Researcher: The target is an HPt domain-containing protein from Clostridia, possibly just one domain of it: MFAQDEGFASLGKCLADGDLRNAFDVAHTLKGVAGNLGLTPMFNTISDIVEPLRAGTDKDTAENYKKLLDELEFFKKCI

The starting antibody Fv, with its heavy chain (HC) and light chain (LC) each numbered sequentially, is: VH: EVQLQQSGAELVKPGASVKLSCKASGYTFTKHYMYWVKQRPGQGPEWIGEIDAVDDSTKFNEKFKSKATLTVDKSSSTAYIQLSSLTSEDSAVYYCSSEGFYDDSGQGVDYWGQGTTLTVSS VL: DVVMTQTPKFLLVSAGDRVTITCKASQSVSKAVAWYQQKPGQSPKLLIYYASNRYTGVPDRFTGSGYGTDFTFTISAVQAEDLAVYFCQQQYSSPFTFGGGTKLEIK

The predicted pose of the binder on its target:
Amino acid sequence: MFAQDEGFASLGKCLADGDLRNAFDVAHTLKGVAGNLGLTPMFNTISDIVEPLRAGTDKDTAENYKKLLDELEFFKKCI
Amino acid sequence: EVQLQQSGAELVKPGASVKLSCKASGYTFTKHYMYWVKQRPGQGPEWIGEIDAVDDSTKFNEKFKSKATLTVDKSSSTAYIQLSSLTSEDSAVYYCSSEGFYDDSGQGVDYWGQGTTLTVSS
Amino acid sequence: DVVMTQTPKFLLVSAGDRVTITCKASQSVSKAVAWYQQKPGQSPKLLIYYASNRYTGVPDRFTGSGYGTDFTFTISAVQAEDLAVYFCQQQYSSPFTFGGGTKLEIK
């Protein structure tokens, strides 16, 4: 189930560890799932995490990860 | 090994549309962005736009936004560019180029197709 | 759009010469500049990314430097197989614009 996807925890760990290559891989996978499910708020927030990682930086990714987790909790309440 | 195999040369009339293809192999297609580049003889290349194969999201050079449509077929690992309302200004070589994971400097892996020559002639 | 102004447009040199090509961006692009080689009849090939990093398999004679708006690409000792058009691309902001190119010929 997407809401329990290990990717959300893995992304947090990669960002905390400064492992930007793996952070990108995890975030990009989550972006694809959110996009294909039509989960627009999470898709936009994940996209804001992906783009700095694609460019090789972690700029604003901690803030956007917190926002993503908030959006995930809201999504869980709706299902 | 990684390959981007582009479709063959096209000769088309003004006003028509054409769809060019770029078949990827040797890597996980959905982990990469696909760029399209236009190059006319004696001129520098022009970046047309990109599509993220994971979710079909796109970005465009505004110059090409009404001219080009980018799509992917994940099941065949193929990217497409459709060019509409063709004029002689669209005559060029069109390249696809794949980018995905970043390195320490933020650059992805760089692969290019062999190019497709489009000639628009009455 | 960021305009990449590339100079010179043409170089005729002897084997062993040092070649220097410059690109100036119309606004800062940080270090997000790539340099490509395009040999006659071939697609572009990445040589340098992020201003100064050599792509895998690229010989040491190819180097790049720069930050902000001014970028330099150098071939320390030109070889016959370096006959090509060279161009820069900024990768900082969409659209990711290219320079006009430099045609390098060997006497």
């Amino acid at each position: 189930m997407f809401a329990q996807d290990e990717g959300f925890a893995s992304l947090g760990k990669c960002l905390a560890d400064g492992d930007l290559r793996n952070a990108f891989d995890v975030a990009h996978t989550l972006k694809g799932v959110a996009g294909n499910l039509g989960l627009t708020p999470m898709f936009n927030t994940i996209s804001d995490i992906v783009e700095p990682l694609r460019a090789g930086t972690d700029k604003d990714t901690a803030e956007n990860y917190k926002k993503l987790l908030d959006e995930l909790e809201f999504f869980k309440k709706c299902i | 090994e990684v390959q981007l195999q582009q479709s063959g040369a096209e000769l088309v009339k003004p006003g028509a549309s054409v769809k060019l293809s770029c078949k990827a192999s040797g890597y996980t297609f959905t982990k990469h962005y696909m760029y399209w580049v236009k190059q006319r003889p004696g001129q520098g290349p022009e970046w047309i736009g990109e599509i993220d194969a994971v979710d079909d999201s796109t970005k465009f050079n505004e110059k090409f936004k009404s001219k080009a449509t980018l799509t992917v077929d994940k099941s065949s690992s193929t990217a497409y560019i459709q060019l509409s309302s063709l004029t002689s200004e669209d005559s060029a070589v069109y390249y696809c180029s794949s980018e995905g994971f970043y390195d320490d400097s933020g650059q992805g892996v760089d692969y290019w197709g062999q190019g497709t020559t489009l000639t628009v002639s009455s | 759009d960021v305009v990449m102004t590339q100079t010179p447009k043409f170089l005729l040199v002897s084997a062993g010469d040092r070649v220097t090509i410059t690109c100036k961006a119309s606004q800062s692009v940080s270090k997000a500049v790539a340099w490509y080689q395009q040999k006659p009849g071939q697609s572009p090939k990445l040589l340098i990314y992020y201003a100064s990093n050599r792509y895998t398999g690229v010989p040491d004679r190819f180097t790049g430097s720069g930050y902000g708006t001014d970028f330099t690409f150098t071939i320390s000792a030109v070889q016959a197989e370096d006959l090509a058009v060279y161009f820069c691309q900024q990768q900082y902001s969409s659209p990711f614009t290219f320079g006009g190119g430099t045609k390098l010929e060997i006497k």

Modeller: Every structure and binding effect we discuss is a computational prediction, not a measurement.

Researcher: In the model, does HC Asp52→Glu tighten or loosen the complex?

Modeller: It loosens the modelled complex greatly. Asp52, in CDR-H2, rests against and hydrogen-bonds to target His28 while forming a salt bridge with target Lys31. With Glu, no reliable pose emerges. The charge is the same, so the extra methylene probably carries the carboxylate past the spot where it can serve both partners.

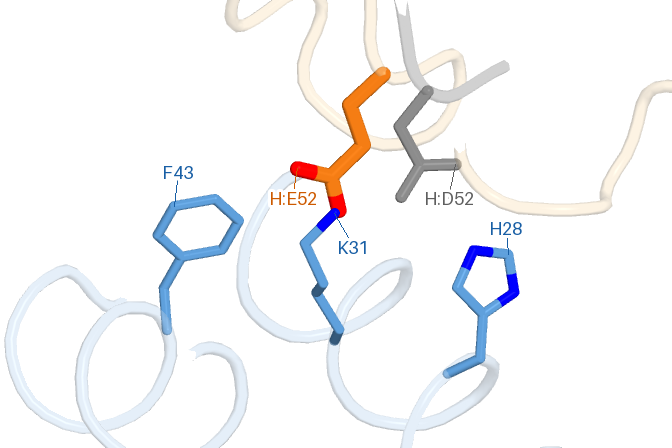
HC Asp52→Glu overlaid on the parent's pose near target His28, Lys31 and Phe43, with the old side chain gray, the new one orange and target residues blue. The close-ups each come from a single predicted structure, whose polar contacts are dashed; some don't hold up in repeat predictions, and the text doesn't count them.

Researcher: Would HC Val54→Ile tighten or loosen the grip on the target?

Modeller: Tighten it, the predictions say, so this design becomes the parent sequence. Like Val, Ile in this CDR-H2 position lies against target His28 and Gly32 and makes a backbone hydrogen bond with target Asn36. Unchanged partners leave the gain unexplained, though a larger nonpolar group may better cover the helix where glycine leaves room.

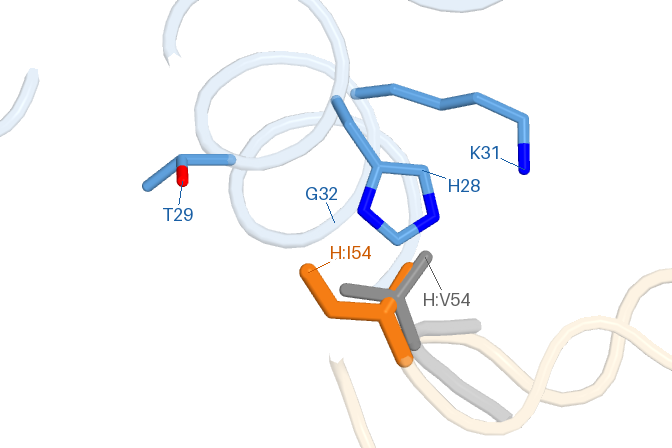
HC Val54→Ile with target His28, Thr29, Lys31 and Gly32.

Researcher: Is it correct that HC Asp55→Ser outperforms the parent sequence?

Modeller: Incorrect; it is predicted to underperform. Asp55, also in CDR-H2, pairs with target Lys31, whereas Ser sits against target Phe43. Hydrogen bonds appear from HC Tyr33 to target Lys31 and from LC Tyr50 to the target Gly56 backbone, but HC Ile54 loses its bond to target Asn36. The new neutral contacts apparently cannot make up for that and the missing salt bridge.

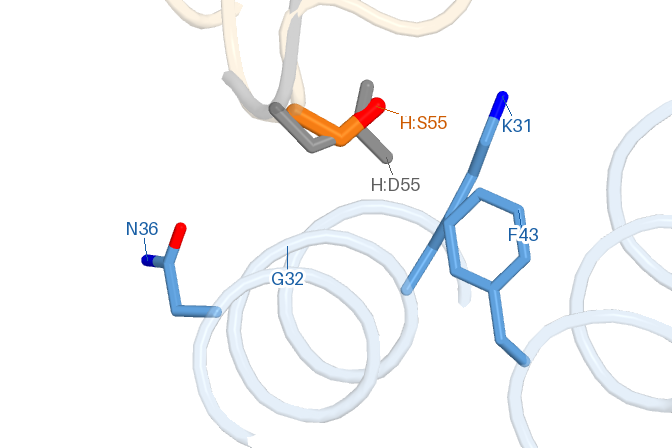
HC Asp55→Ser with target Lys31, Gly32, Asn36 and Phe43.

Researcher: How does HC Ser57→Pro alter the interaction?

Modeller: The predicted interaction is diminished. Ser57 hydrogen-bonds to target Lys31, while Pro makes no lasting contact, and the pose shifts. HC Asp55 loses its salt bridge, and HC Ile54 leaves target His28 and Asn36 to lean on Lys31. HC Asp56 now pairs with that lysine and touches target Phe43. Proline lacks a hydroxyl and constrains the backbone, and either could unsettle CDR-H2.

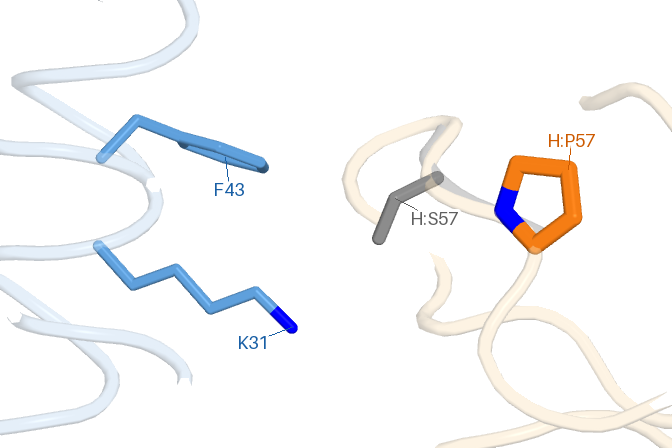
HC Ser57→Pro with target Lys31 and Phe43.

Researcher: For HC Asp55→Trp, what is the direction of any change in binding?

Modeller: Steeply downward in the prediction. The salt bridge to target Lys31 is no longer possible, and the model cannot place the antibody with confidence. Serine also gave up that charge at less cost, so the bulky indole probably adds a problem of fit.

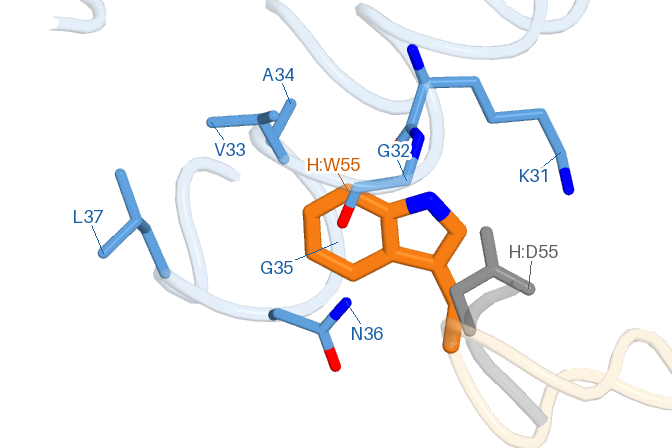
HC Asp55→Trp overlaid on the parent's pose, beside the target stretch from Lys31 to Leu37.

Researcher: How does HC Lys59→Ile compare with the parent sequence in affinity?

Modeller: Its predicted affinity falls far short. Lys59, in CDR-H2, forms a salt bridge with target Glu51, despite lying near the positive target Arg54. Ile yields no dependable pose. Removing the possible repulsion seems a poor trade for leaving the glutamate with a short, nonpolar neighbour.

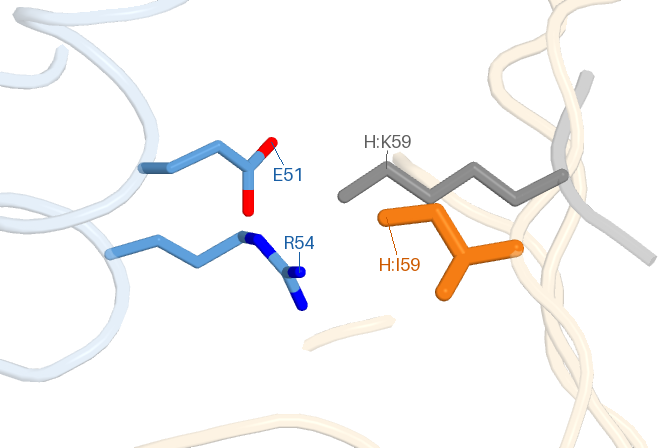
HC Lys59→Ile with target Glu51 and Arg54.

Researcher: Does HC Asp52→Ala make the modelled complex tighter or looser?

Modeller: Much looser, with no trustworthy pose predicted. A methyl group can neither hydrogen-bond to target His28 nor balance the charge of target Lys31. Ala should fit easily, which suggests that the carboxylate itself matters here.

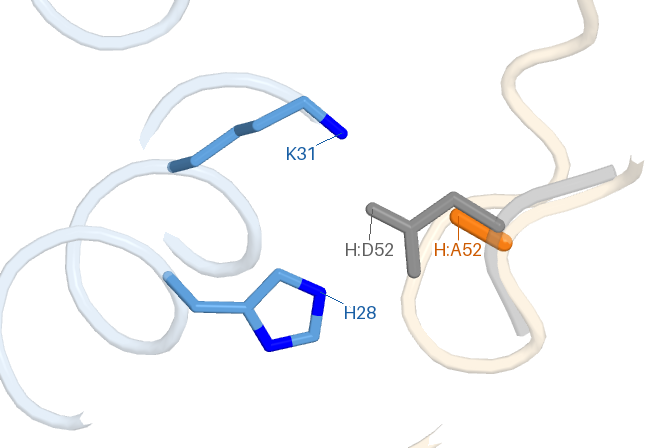
HC Asp52→Ala overlaid on the parent's pose, with target His28 and Lys31.

Researcher: Would HC Ile54→Gln tighten or loosen the grip?

Modeller: Loosen it, according to the model. Gln still lies against target His28 and Gly32 and adds a hydrogen bond to the His28 backbone, but the backbone bond with target Asn36 is no longer seen. This patch seems to value a branched, nonpolar side chain above a flexible, polar one.

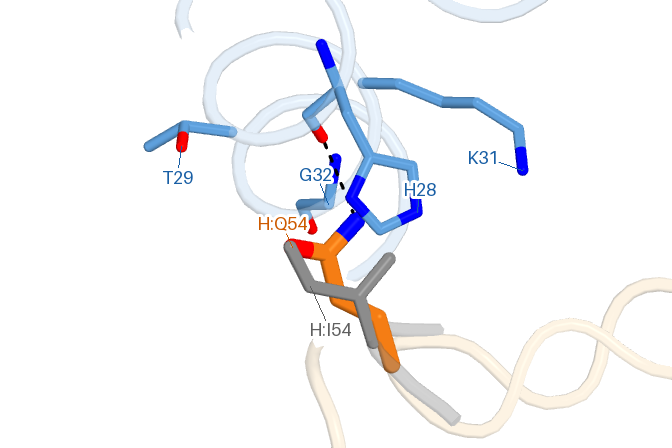
HC Ile54→Gln with target His28, Thr29, Lys31 and Gly32.

Researcher: Is it correct that LC Tyr50→Phe outperforms the parent sequence?

Modeller: Correct; it is predicted to bind better and becomes the parent sequence. In CDR-L2, Tyr50 only grazes target Ala55, whereas Phe settles against both Ala55 and Gly56, where a target helix gives way to a loop. HC Tyr35 also regains a hydrogen bond to target Arg54 that it had in the starting design. Without a hydroxyl to accommodate, the ring may sit more comfortably on these small residues.

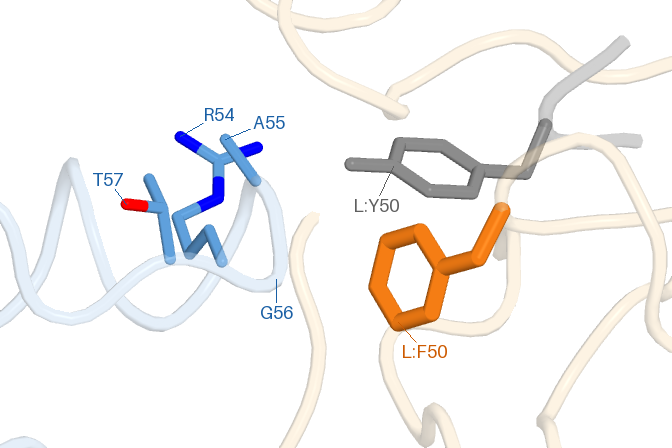
LC Tyr50→Phe with target Arg54, Ala55, Gly56 and Thr57.

Researcher: What does HC Ile54→Asp do to the interaction?

Modeller: It is greatly diminished in the model, which finds no convincing pose. Ile's nonpolar contact with target His28 and Gly32 is exchanged for a charge that is costly to strip of water, in a loop already rich in aspartates. That fits the apparent preference for a hydrophobic residue here.

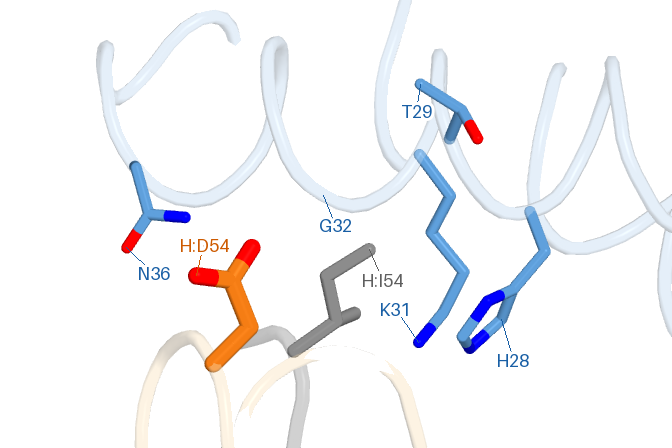
HC Ile54→Asp overlaid on the parent's pose, with target His28, Thr29, Lys31, Gly32 and Asn36.

Researcher: For HC Asp52→Gln, which way does binding move, if at all?

Modeller: Predicted binding drops sharply, and the pose is uncertain. Gln could hydrogen-bond to target His28, but it is longer than Asp and has no charge for target Lys31. Taken with Glu and Ala, this suggests the site needs both short reach and negative charge.

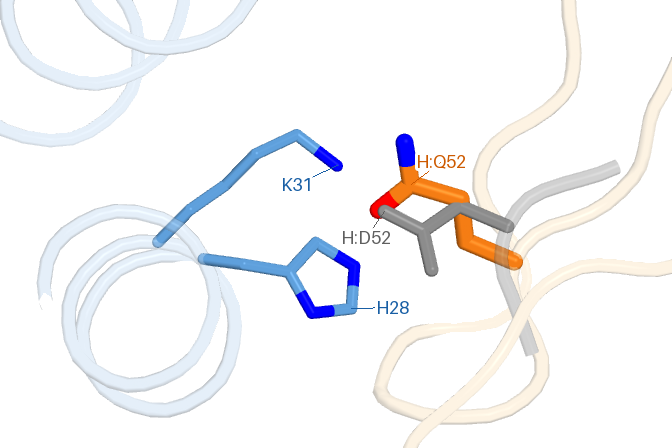
HC Asp52→Gln overlaid on the parent's pose, with target His28 and Lys31.

Researcher: How does the affinity of HC Gly100→Arg compare with that of the parent sequence?

Modeller: Its computed affinity is better, and it is carried forward as the parent sequence. Gly100, in CDR-H3, has no persistent target contact, while Arg hydrogen-bonds to the backbone of target Arg54. Carbonyls near a helix end are often free to accept such a bond, which may explain the gain. It comes even though HC Tyr33 and HC Phe101 leave target Phe24, and HC Tyr35 loses its bond to target Arg54.

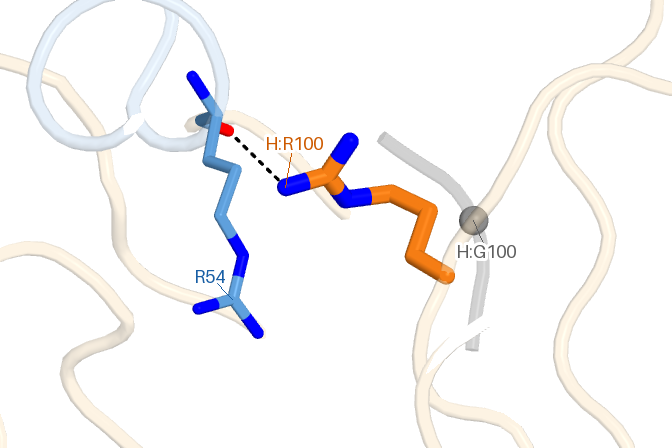
HC Gly100→Arg with target Arg54.

Researcher: In the model, does LC Lys31→Gln tighten or loosen the complex?

Modeller: Neither; predicted binding is about the same, and the parent sequence stays. This CDR-L1 lysine rests on target Gly56, which Gln only brushes. Neither that contact nor the positive charge appears to contribute much.

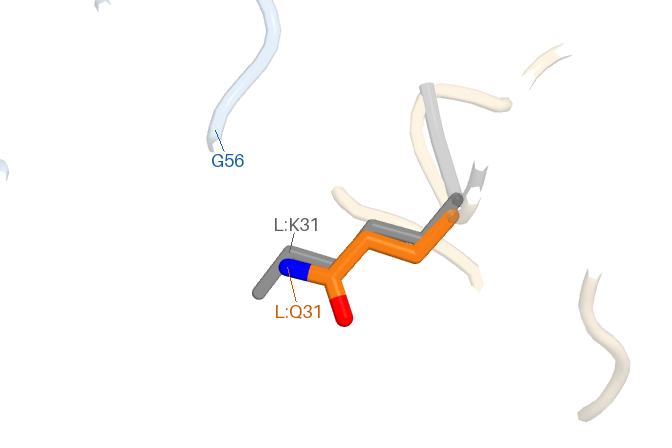
LC Lys31→Gln with target Gly56.

Researcher: Would HC Lys59→His tighten or loosen the hold on the target?

Modeller: It is expected to loosen it. The salt bridge with target Glu51 dwindles to a glancing contact, and HC Arg100 loses its bond to the target Arg54 backbone. His is shorter and mostly neutral, so, as with Ile, the likely deficit is a positive charge that reaches the glutamate.

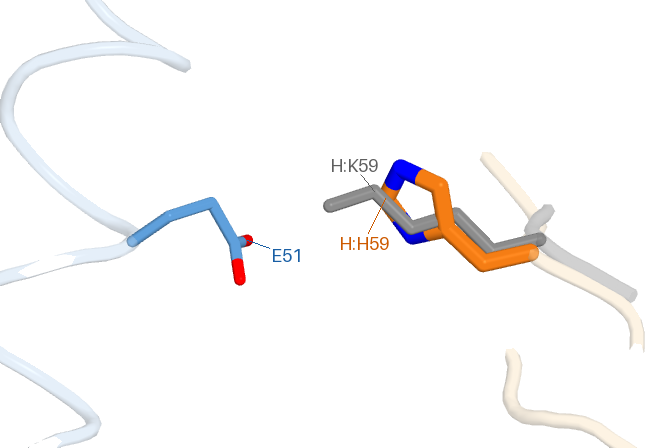
HC Lys59→His with target Glu51.

Researcher: Is it correct that HC Asp55→Tyr outperforms the parent sequence?

Modeller: Incorrect; it underperforms by a wide margin in the prediction. Tyr lies against target Gly35, Asn36 and Phe43 and hydrogen-bonds to the Gly35 backbone, but gives up the salt bridge with target Lys31. Hydrogen bonds also vanish from HC Ile54 to target Asn36, HC Ser57 to target Lys31, and HC Arg100 to target Arg54. The ring seems to win its contacts by disturbing those of other residues.

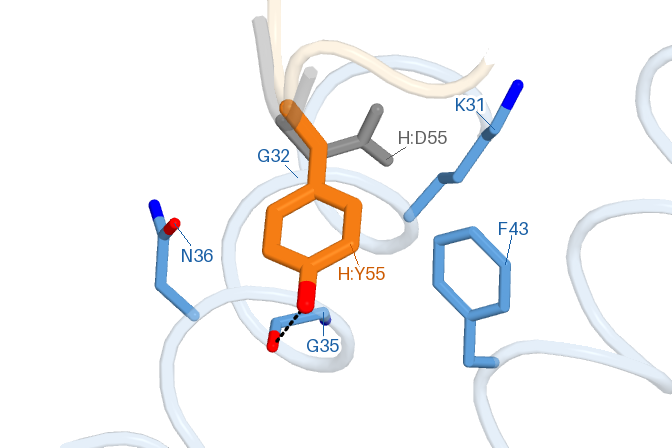
HC Asp55→Tyr with target Lys31, Gly32, Gly35, Asn36 and Phe43.

Researcher: How does HC Tyr102→Gly alter the interaction?

Modeller: The modelled interaction is diminished. Tyr102, in CDR-H3, lies against target Arg21, which Gly scarcely reaches. HC Tyr35 recovers its hydrogen bond to target Arg54, while HC Arg100 loses its own. Aromatic rings pair well with arginine, and glycine probably both removes that surface and makes the loop floppier.

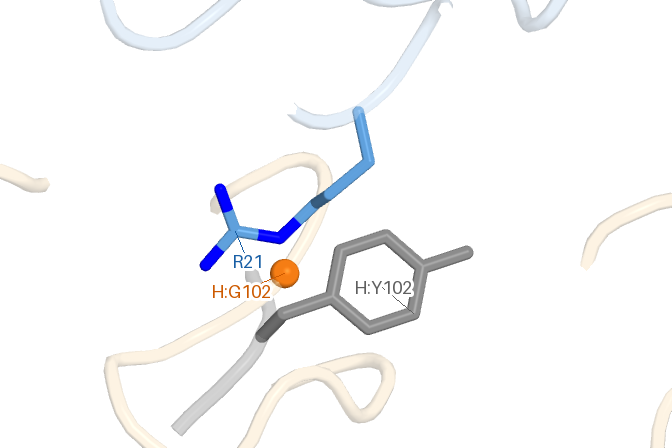
HC Tyr102→Gly with target Arg21.

Researcher: For LC Phe50→Tyr, what is the direction of any change in binding?

Modeller: Strongly downward, as computed. Tyr keeps the contacts with target Ala55 and Gly56 and hydrogen-bonds to the target Arg54 backbone, while HC Arg100 loses its bond to that backbone. HC Tyr33 returns to target Phe24. The hydroxyl may compete with HC Arg100, which would explain why it seems especially costly now that the arginine is present.

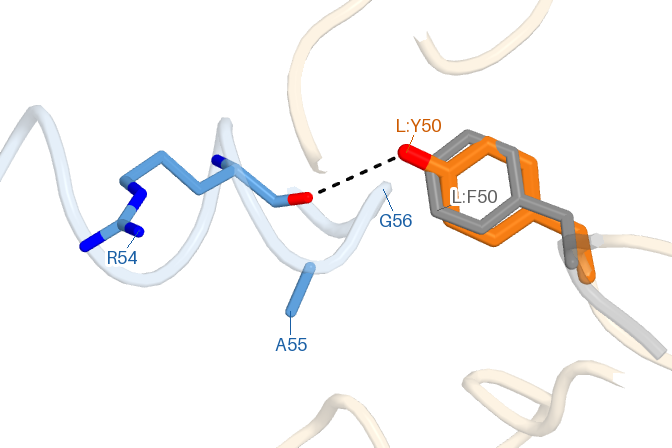
LC Phe50→Tyr with target Arg54, Ala55 and Gly56.

Researcher: Which design is best overall?

Modeller: The one carrying HC Val54→Ile + HC Gly100→Arg + LC Tyr50→Phe. It is predicted to bind far better than the starting design, with a confidently modelled interface.

Its sequence is: VH: EVQLQQSGAELVKPGASVKLSCKASGYTFTKHYMYWVKQRPGQGPEWIGEIDAIDDSTKFNEKFKSKATLTVDKSSSTAYIQLSSLTSEDSAVYYCSSERFYDDSGQGVDYWGQGTTLTVSS VL: DVVMTQTPKFLLVSAGDRVTITCKASQSVSKAVAWYQQKPGQSPKLLIYFASNRYTGVPDRFTGSGYGTDFTFTISAVQAEDLAVYFCQQQYSSPFTFGGGTKLEIK

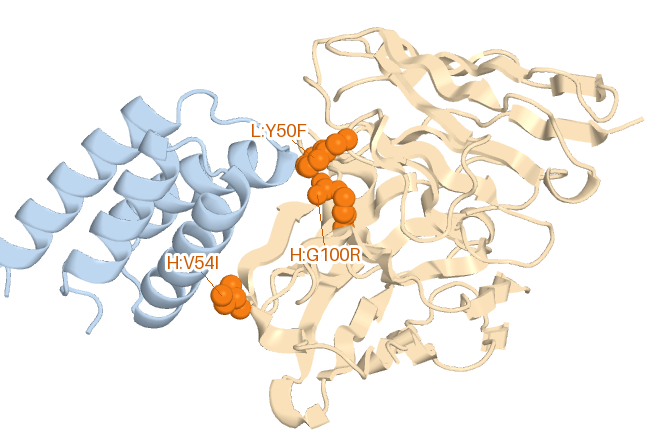
The whole final complex, with the target pale blue, the binder pale orange and side chains that differ from the start as orange spheres.

Researcher: What does this target want from a binder?

Modeller: The predictions favor a precise polar fit around target His28 and Lys31: Asp at HC 52 and HC 55, supported by Ser at HC 57. Beside them, HC 54 does best with a branched hydrophobic residue over target His28 and Gly32, Ile ahead of Val. Target Glu51 calls for a long, positive side chain such as Lys at HC 59, and target Arg21 suits Tyr at HC 102.

Target Arg54 is the other hub. It forms salt bridges with HC Glu50 and HC Glu99 and lies against HC Tyr33 and LC Phe96, though no mutation tests those residues. Its backbone favors Arg at HC 100, and neighbouring target Ala55 and Gly56 favor Phe at LC 50. LC 31 accepts Lys or Gln.

The predictions argue against lengthening or neutralizing HC Asp52, polar or acidic residues at HC 54, large aromatics at HC 55, proline at HC 57, losing the charge at HC 59 or the ring at HC 102, and a hydroxyl on the LC 50 ring. A new contact is often a poor bargain when it displaces existing salt bridges or hydrogen bonds.